# Minibinder mutations against a sunflower protein

The target is the No apical meristem-associated C-terminal domain-containing protein from Helianthus annuus.

Target sequence: MTSSSRRRAKRSKTSSSVDPSTPTSDARNLKDDFEEMNRRLQDIRDLGHQRYEIMKERMAETKKFNEMQEARQMEKDIEFLSKPIDHLQGDALILAQMRRQKIKEKYGL

Starting binder: SNEALRELKQEMIDELIEQIRDVLKEMKEKVKGIRDADMDEDQKERYIELTKKQYRPLLSALIRWLLVIASLAGGPDPSAFAEARRFEREINS

Folding the sequences together gives this model.
């Protein structure tokens, strides 16, 4: 009741639905309320569109950042694989061999 | 006149149904755009829920207007009520 009264405007005590004195006057008020509702709803749709466009920009930025980080990691992996490790001994050699193997597995080599 | 009021009622019903369909299509297109994006699935779900949350009050308002207009003097419009109930089920699913 209260929400429908407020949404119909001027329906204090629900008078529009209770006191239809002239159809022309009631029709004009209803048309005005409907047009006002349409304007307000269009503003909400426009704001939602603006938010969606911002979200799309953020998604594109995230994709670009992820691509950049993957490229940077690949450069580090290539640099590591290109270093000779035959001078290493003991635990250092074992760890280097393990890292080489993990890199090869990552790229399907 | 009663005829002018009946004509206005039908015009408003037709426009409301068209608007609800357009807004639903708009929401579904945005949801599809998010689903097709190259991003984490948890982030997709969050953006889809935000999109639905933004549209839900808009659709509820339009459906509420459709129910109000469908019940105006000149007799209830059963097909408009049926459409409103169908839309309500769709947005609440």
């Amino acid at each position: 009741m209260t929400s429908s009264s407020r949404r119909r405007a001027k329906r204090s005590k629900t008078s529009s639905s209770v006191d239809p004195s002239t159809p022309t006057s009631d029709a004009r008020n209803l048309k005005d309320d409907f047009e006002e509702m349409n304007r307000r709803l269009q503003d909400i749709r426009d704001l939602g569109h603006q938010r969606y466009e911002i979200m799309k920009e953020r998604m594109a930025e995230t994709k670009k950042f992820n691509e950049m980080q993957e490229a940077r990691q690949m450069e580090k992996d290539i640099e590591f694989l290109s270093k000779p490790i035959d001078h290493l001994q003991g635990d250092a050699l074992i760890l280097a061999q393990m890292r080489r193997q993990k890199i090869k597995e990552k790229y399907g080599l | 006149s009663n005829e002018a009021l009946r004509e206005l009622k039908q015009e408003m019903i037709d426009e409301l149904i068209e608007q609800i369909r357009d807004v639903l299509k708009e929401m579904k297109e945005k949801v599809k755009g998010i689903r097709d994006a190259d991003m984490d699935e948890d982030q997709k779900e969050r953006y889809i829920e935000l999109t639905k949350k933004q549209y839900r009050p808009l659709l509820s308002a339009l459906i509420r207007w459709l129910l109000v207009i469908a019940s105006l003097a000149g007799g209830p419009d059963p097909s408009a009520f049926a459409e409103a109930r169908r839309f309500e089920r769709e947005i609440n699913s």

All structures and binding effects here are computed, not measured.

## Mutant 1

Binder Ala37 contacts target Met59, Gln54 grazes target Gly48 and Arg51, and Leu62 rests on target Met37 and Leu41. Would Ala37Val, Gln54Lys and Leu62Ala disrupt binding?

Prediction: Yes, severely, leaving no reliable pose. Alanine may leave a hydrophobic gap, and lysine may repel target Arg51.

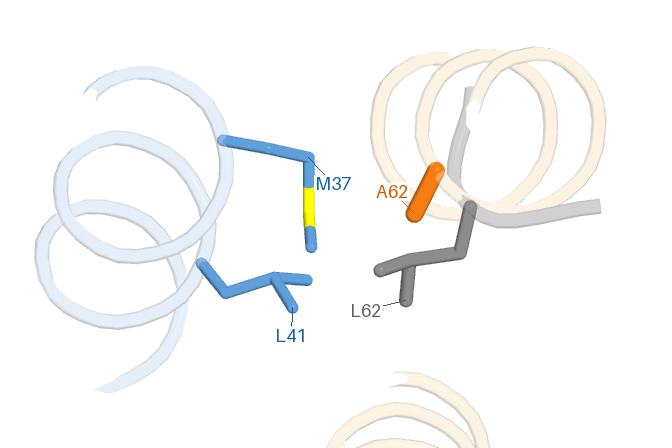
Leu62Ala by target Met37 and Leu41, with the old side chain gray, the new orange and target residues blue. These views use one predicted model apiece and draw its polar contacts as dashes; only those that persist from model to model count as bonds in the text.

## Mutant 2

Binder Leu5 has no lasting contact, Glu26 forms a salt bridge with target Arg45, and Ala61 brushes target Leu41. Which way does affinity move with Leu5Ile, Glu26Asp and Ala61Glu?

Prediction: Sharply downward, with no dependable pose. The shorter aspartate may miss target Arg45, or glutamate may suit the greasy surface near target Leu41 poorly.

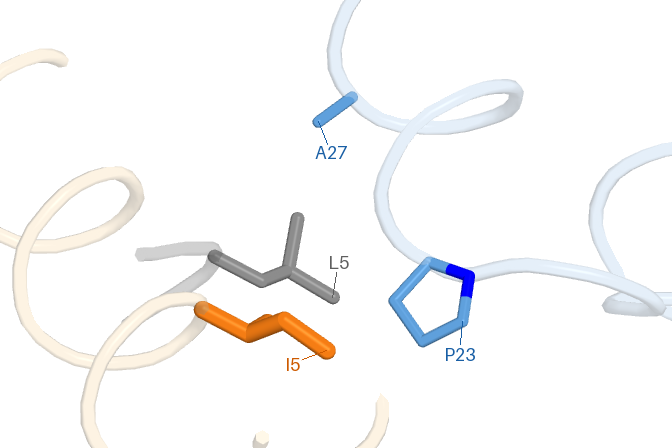
Leu5Ile, overlaid on the earlier pose, by target Pro23 and Ala27.

## Mutant 3

Binder Gln19 hydrogen-bonds to target Asn38, Lys30 lies against target Tyr52, and Trp65 covers target Asp33, Phe34 and Met37. Would Gln19Ser, Lys30Tyr and Trp65Lys bind better or worse than the best design so far?

Prediction: Far worse, and the binder's placement becomes uncertain. Replacing a ring with a charge on a largely hydrophobic patch is one plausible cause.

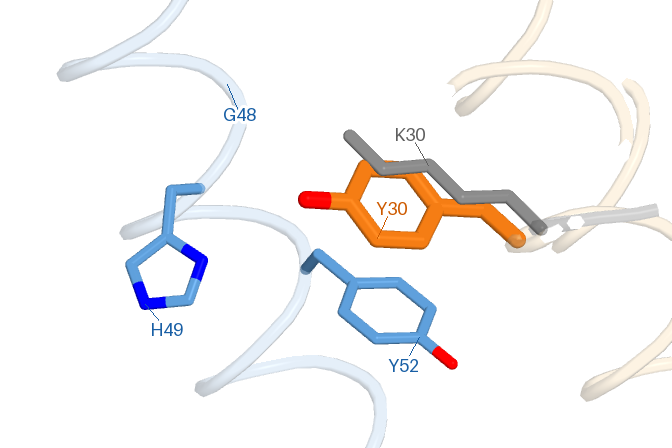
Lys30Tyr by target Gly48, His49 and Tyr52.

## Mutant 4

Binder Glu26 pairs with target Arg45, while Lys30 and, faintly, Gly33 touch target Tyr52. Would Glu26Trp, Lys30Trp and Gly33Asn make a stronger or weaker candidate?

Prediction: Much weaker, it seems, with no convincing pose. Tryptophan cannot form the salt bridge, and the added bulk may crowd the target helix.

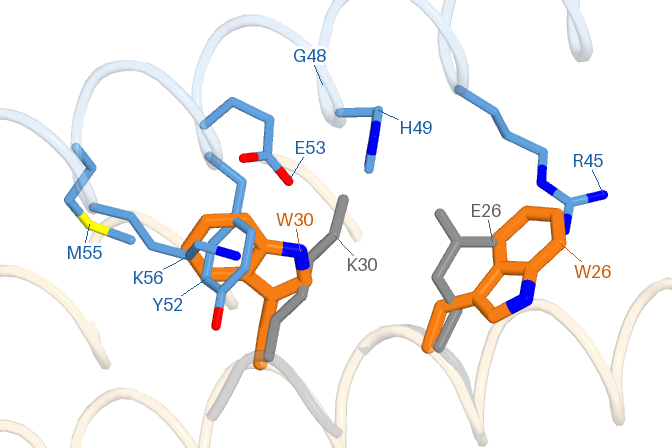
Lys30Trp and Glu26Trp, overlaid on the earlier pose, by target residues including Arg45, His49 and Tyr52.

## Mutant 5

Binder Leu5 lacks a stable partner, Met12 contacts target Leu30 and Phe34, and Gln54 skims target Gly48 and Arg51. Would Leu5Asn, Met12Leu and Gln54Ile disrupt binding?

Prediction: Yes, binding weakens. Asn5 hydrogen-bonds to the backbone of target Thr24, Leu12 keeps methionine's partners, and Ile54 presses against target Gly48 and Arg51. The pose shifts, bringing binder Ala4 onto target Ser21 through Pro23 and breaking binder Glu15's hydrogen bond to target Asn38. That rearrangement may outweigh the gains.

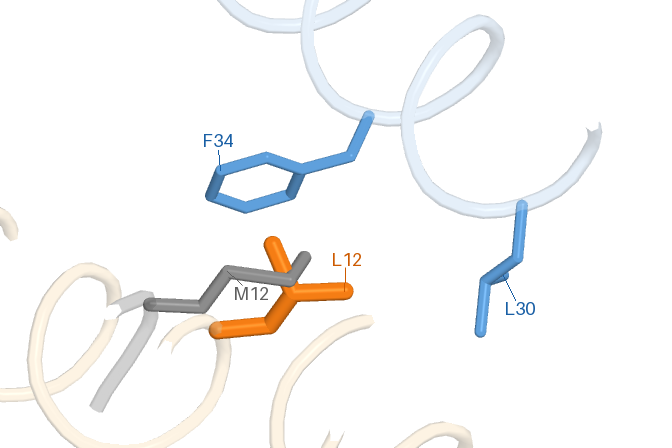
Met12Leu by target Leu30 and Phe34.

## Mutant 6

Binder Asn2 has no persistent target contact. Which way does affinity move with Asn2Asp?

Prediction: It stays roughly put. The pose shifts, but aspartate finds no partner either, which probably explains the indifference.

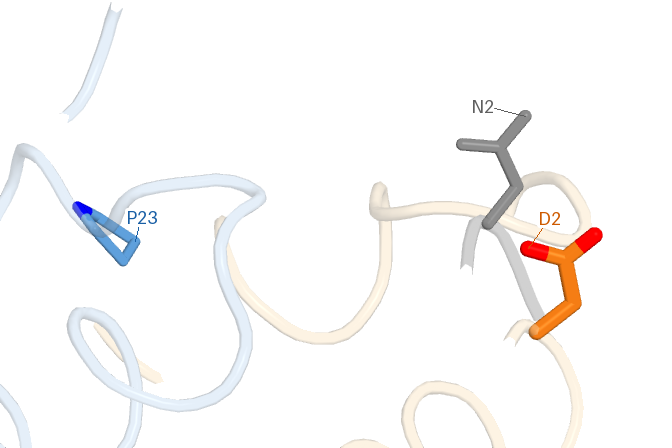
Asn2Asp near target Pro23.

## Mutant 7

Binder Glu26 pairs with target Arg45, loop residue Met39 contacts target Met59, and Val68 has no regular partner. Would Glu26Arg, Met39Tyr and Val68Thr bind better or worse?

Prediction: Much worse, with no trustworthy pose. Arginine facing target Arg45 could turn attraction into repulsion, though the other mutations may contribute.

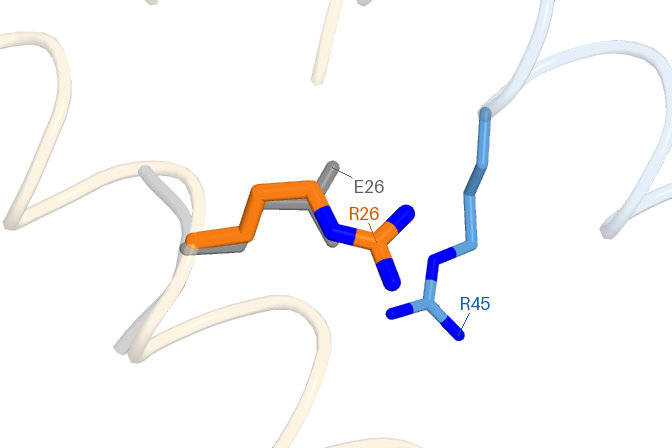
Glu26Arg, overlaid on the earlier pose, by target Arg45.

## Mutant 8

Binder Ser1 grazes target Pro23, Gln19 hydrogen-bonds to target Asn38, and Lys30 meets target Tyr52. Would Ser1Thr, Gln19Leu and Lys30Asn make a stronger or weaker candidate?

Prediction: Far weaker, apparently, and no clear pose emerges. Leucine's side chain cannot hydrogen-bond, and asparagine may be too short to lie along target Tyr52.

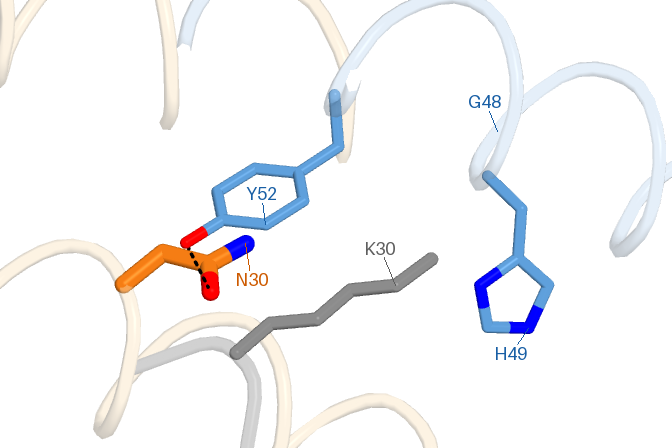
Lys30Asn by target Gly48, His49 and Tyr52.

## Mutant 9

Binder Gly75 sits in a loop without a lasting target contact. Would Gly75Pro disrupt binding?

Prediction: No, binding looks undisturbed. Proline also stays off the target, and the loop seems to tolerate its rigidity.

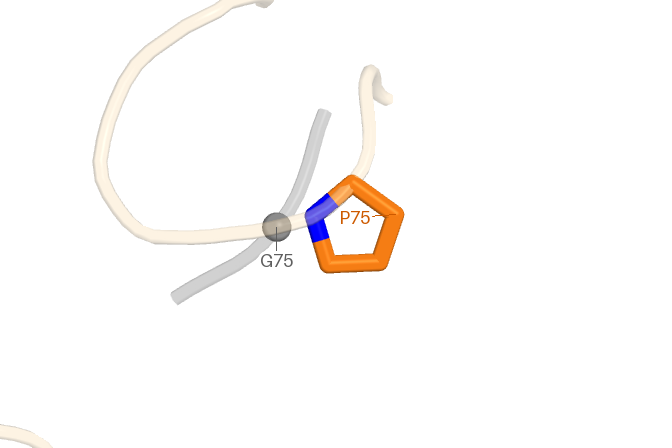
Gly75Pro, with no target residue close enough to draw.

## Mutant 10

Binder Gln54, on the second helix, only brushes target Gly48 and Arg51. Which way does affinity move with Gln54Phe?

Prediction: Upward, and the mutation is carried forward. Phe54 nestles against target Ile44, Leu47, Gly48 and Arg51. Glycine has no side chain, so it probably leaves a hollow with greasy walls that a flat ring fills well. Nearby, binder Gln19 gains target Leu41, binder Lys30 gains target His49, and binder Leu58 trades target Arg45 for Ile44.

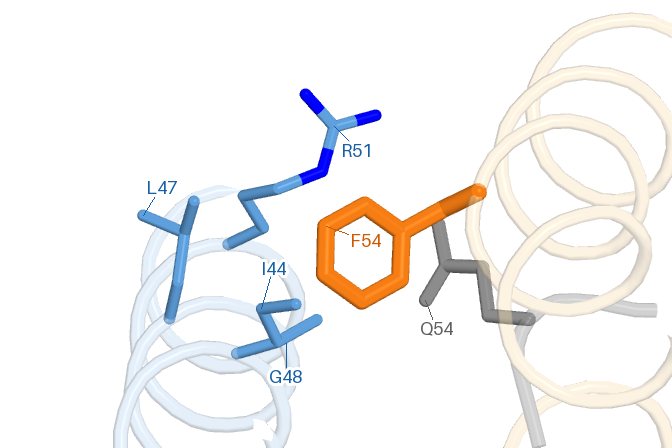
Gln54Phe by target Ile44, Leu47, Gly48 and Arg51.

## Mutant 11

Binder Gln43 grazes target Thr62, Leu50 contacts target Met55, and Leu62 rests on target Met37 and Leu41. Would Gln43Glu, Leu50Glu and Leu62Tyr bind better or worse than the Phe54 design?

Prediction: About the same, so they are not kept. Glu43 still only skims target Thr62. Glu50 retains target Met55 and forms salt bridges with target Arg51 and Arg58, while Tyr62 trades target Met37 for Arg45. Binder Gln19 loses target Asn38 and Leu41, and binder Trp65 loses target Phe34. Gains and losses may cancel.

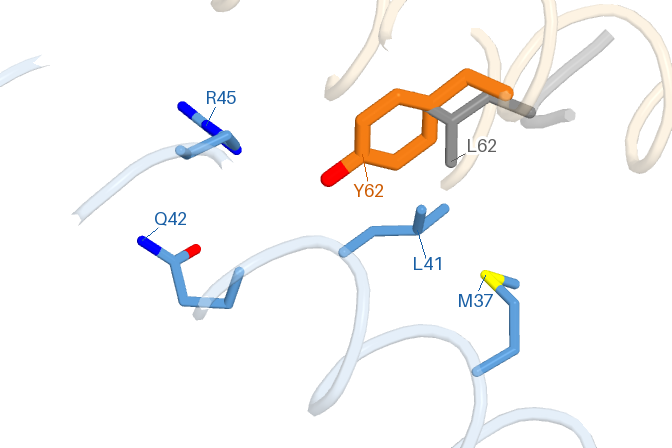
Leu62Tyr by target Met37, Leu41, Gln42 and Arg45.

## Mutant 12

Binder Glu15 contacts target Phe34 and Asn38, Glu26 meets target Arg45 and His49, and Phe54 lies over target Gly48. Would Glu15Gln, Glu26Leu and Phe54Lys make a stronger or weaker candidate?

Prediction: Considerably weaker, without a credible pose. Losing both the salt bridge and the ring is a likely cause.

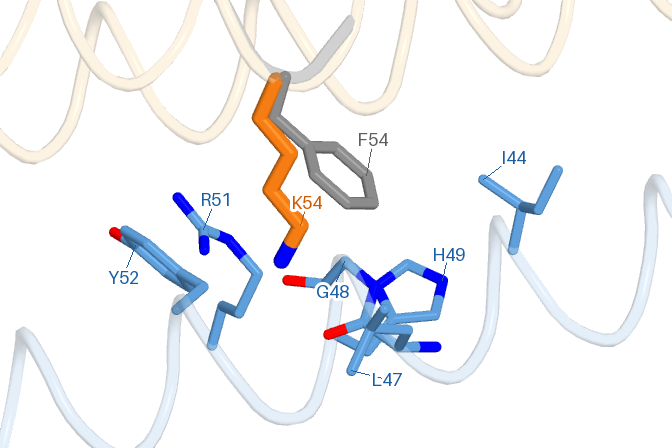
Phe54Lys, overlaid on the earlier pose, by target residues including Ile44, Gly48 and Arg51.

## Mutant 13

Binder Ser1 brushes target Pro20, Glu26 engages target Arg45 and His49, and Leu58 fits against target Leu41 and Ile44. Would Ser1Lys, Glu26Arg and Leu58Phe disrupt binding?

Prediction: Yes, badly, leaving the pose unresolved. Charge reversal opposite target Arg45 is again suspect, and phenylalanine may overfill leucine's space.

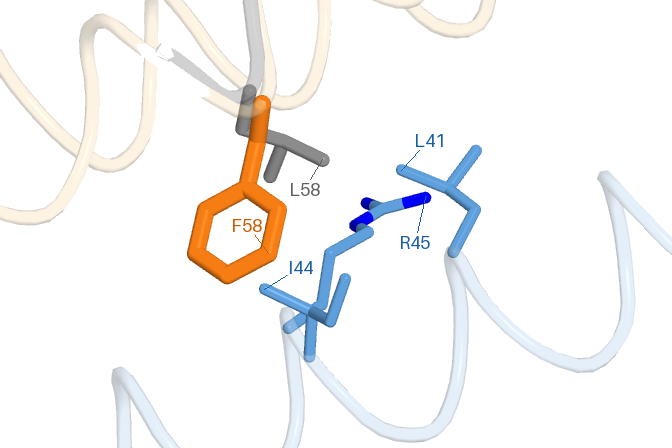
Leu58Phe, overlaid on the earlier pose, by target Leu41, Ile44 and Arg45.

## Mutant 14

Binder Glu26 pairs with target Arg45, Met39 touches target Met59, and Phe54 covers target Gly48 and its neighbours. Which way does affinity move with Glu26Asp, Met39Trp and Phe54Arg?

Prediction: Steeply downward, with no reliable placement. Like lysine, arginine at 54 brings positive charge beside target Arg51, but the shortened acid or bulkier loop could also be responsible.

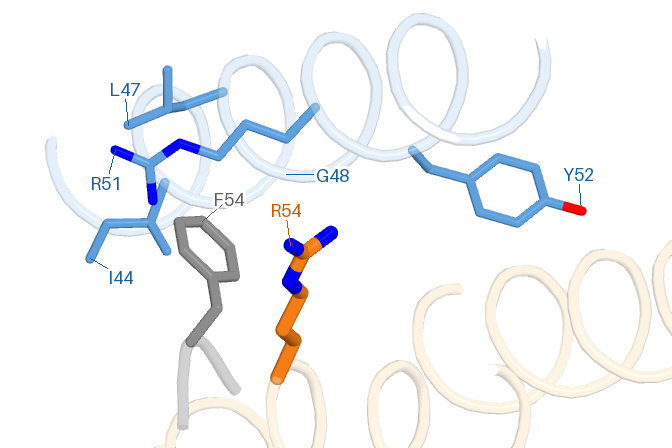
Phe54Arg by target Ile44, Leu47, Gly48, Arg51 and Tyr52.

## Mutant 15

Binder Lys30 hydrogen-bonds to target His49 and lies against Tyr52, Met39 contacts target Met59, and Thr51 grazes target Met55. Would Lys30Gln, Met39Leu and Thr51Val bind better or worse than the best design so far?

Prediction: Better, and all three are carried forward. Gln30 keeps target Tyr52 but releases His49, Leu39 spans target Met59, Thr62 and Lys63, and Val51 settles onto target Met55. Binder Gln43 now rests on target Thr62 and hydrogen-bonds to Asn66, while binder Tyr47 gains target Arg58. Closer hydrophobic packing around the target's methionines may explain the gain, though no mutation is tested alone.

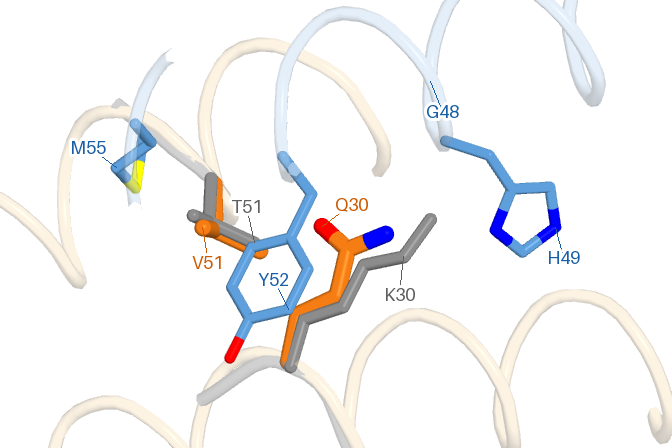
Lys30Gln and Thr51Val by target Gly48, His49, Tyr52 and Met55, with the earlier binder overlaid on the mutant's pose.

## Mutant 16

Binder Leu8, early in the first helix, touches target Ala27. Would Leu8Asn make a stronger or weaker candidate?

Prediction: Neither; it seems equivalent and is not kept. Asparagine gives up the contact, suggesting that this edge of the interface contributes little.

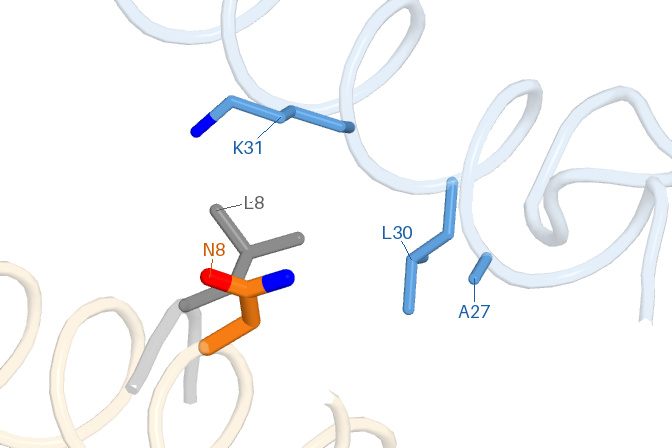
Leu8Asn by target Ala27, Leu30 and Lys31.

## Mutant 17

Binder Trp65 hydrogen-bonds to the backbone of target Val18 and covers target Pro20, Asp33, Phe34 and Met37. Would Trp65Phe disrupt binding?

Prediction: No, binding looks much the same, and tryptophan stays. Phe65 keeps only target Phe34 and Met37, while binder Leu62 loses target Met37 and binder Ile69 loses target Leu30. An aromatic ring on the hydrophobic centre of this patch may be enough.

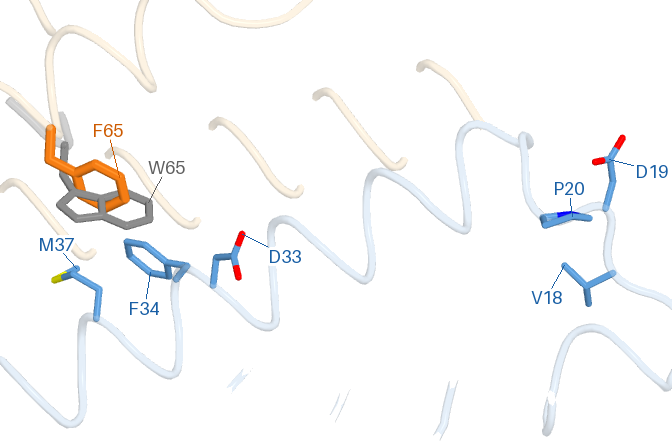
Trp65Phe by target Val18, Asp19, Pro20, Asp33, Phe34 and Met37.

## What this target wants

The overall best is mutant 15, carrying Lys30Gln, Met39Leu, Thr51Val and Gln54Phe. It is predicted to bind far better than the starting design, with a confidently modelled interface.

Final binder: SNEALRELKQEMIDELIEQIRDVLKEMKEQVKGIRDADLDEDQKERYIELVKKFYRPLLSALIRWLLVIASLAGGPDPSAFAEARRFEREINS

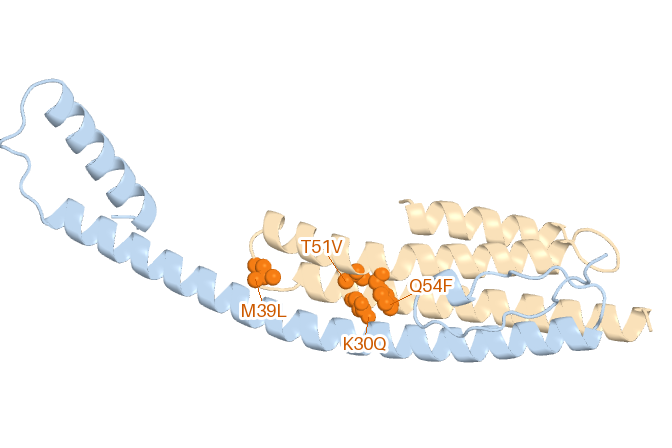
The final complex, with the target pale blue, the binder pale orange and the mutated side chains as orange spheres.

The predictions favor hydrophobic side chains along the target's helical face. Binder Met12, Leu16 and an aromatic residue at 65 cover target Phe34, while binder Leu58 and Leu62 meet target Leu41. Phenylalanine at binder position 54, over target Gly48, is the only gain traced to a single mutation. Farther along, binder Leu39, Tyr47 and Val51 cover target Met55 and Met59.

Among polar contacts, the predictions favor keeping binder Glu26 opposite target Arg45: every mutant replacing it fares far worse, even with aspartate, although each carries other mutations. The best design also has binder Glu15 and Gln19 hydrogen-bonded to target Asn38, and binder Gln30 against target Tyr52.

The computed results argue against positive charge at binder positions 26, 54 and 65, alanine at 62, and large rings at 30 or 39, all on evidence from combined mutations. Binder positions 2, 8 and 75 tolerate the substitutions tried, with no predicted gain.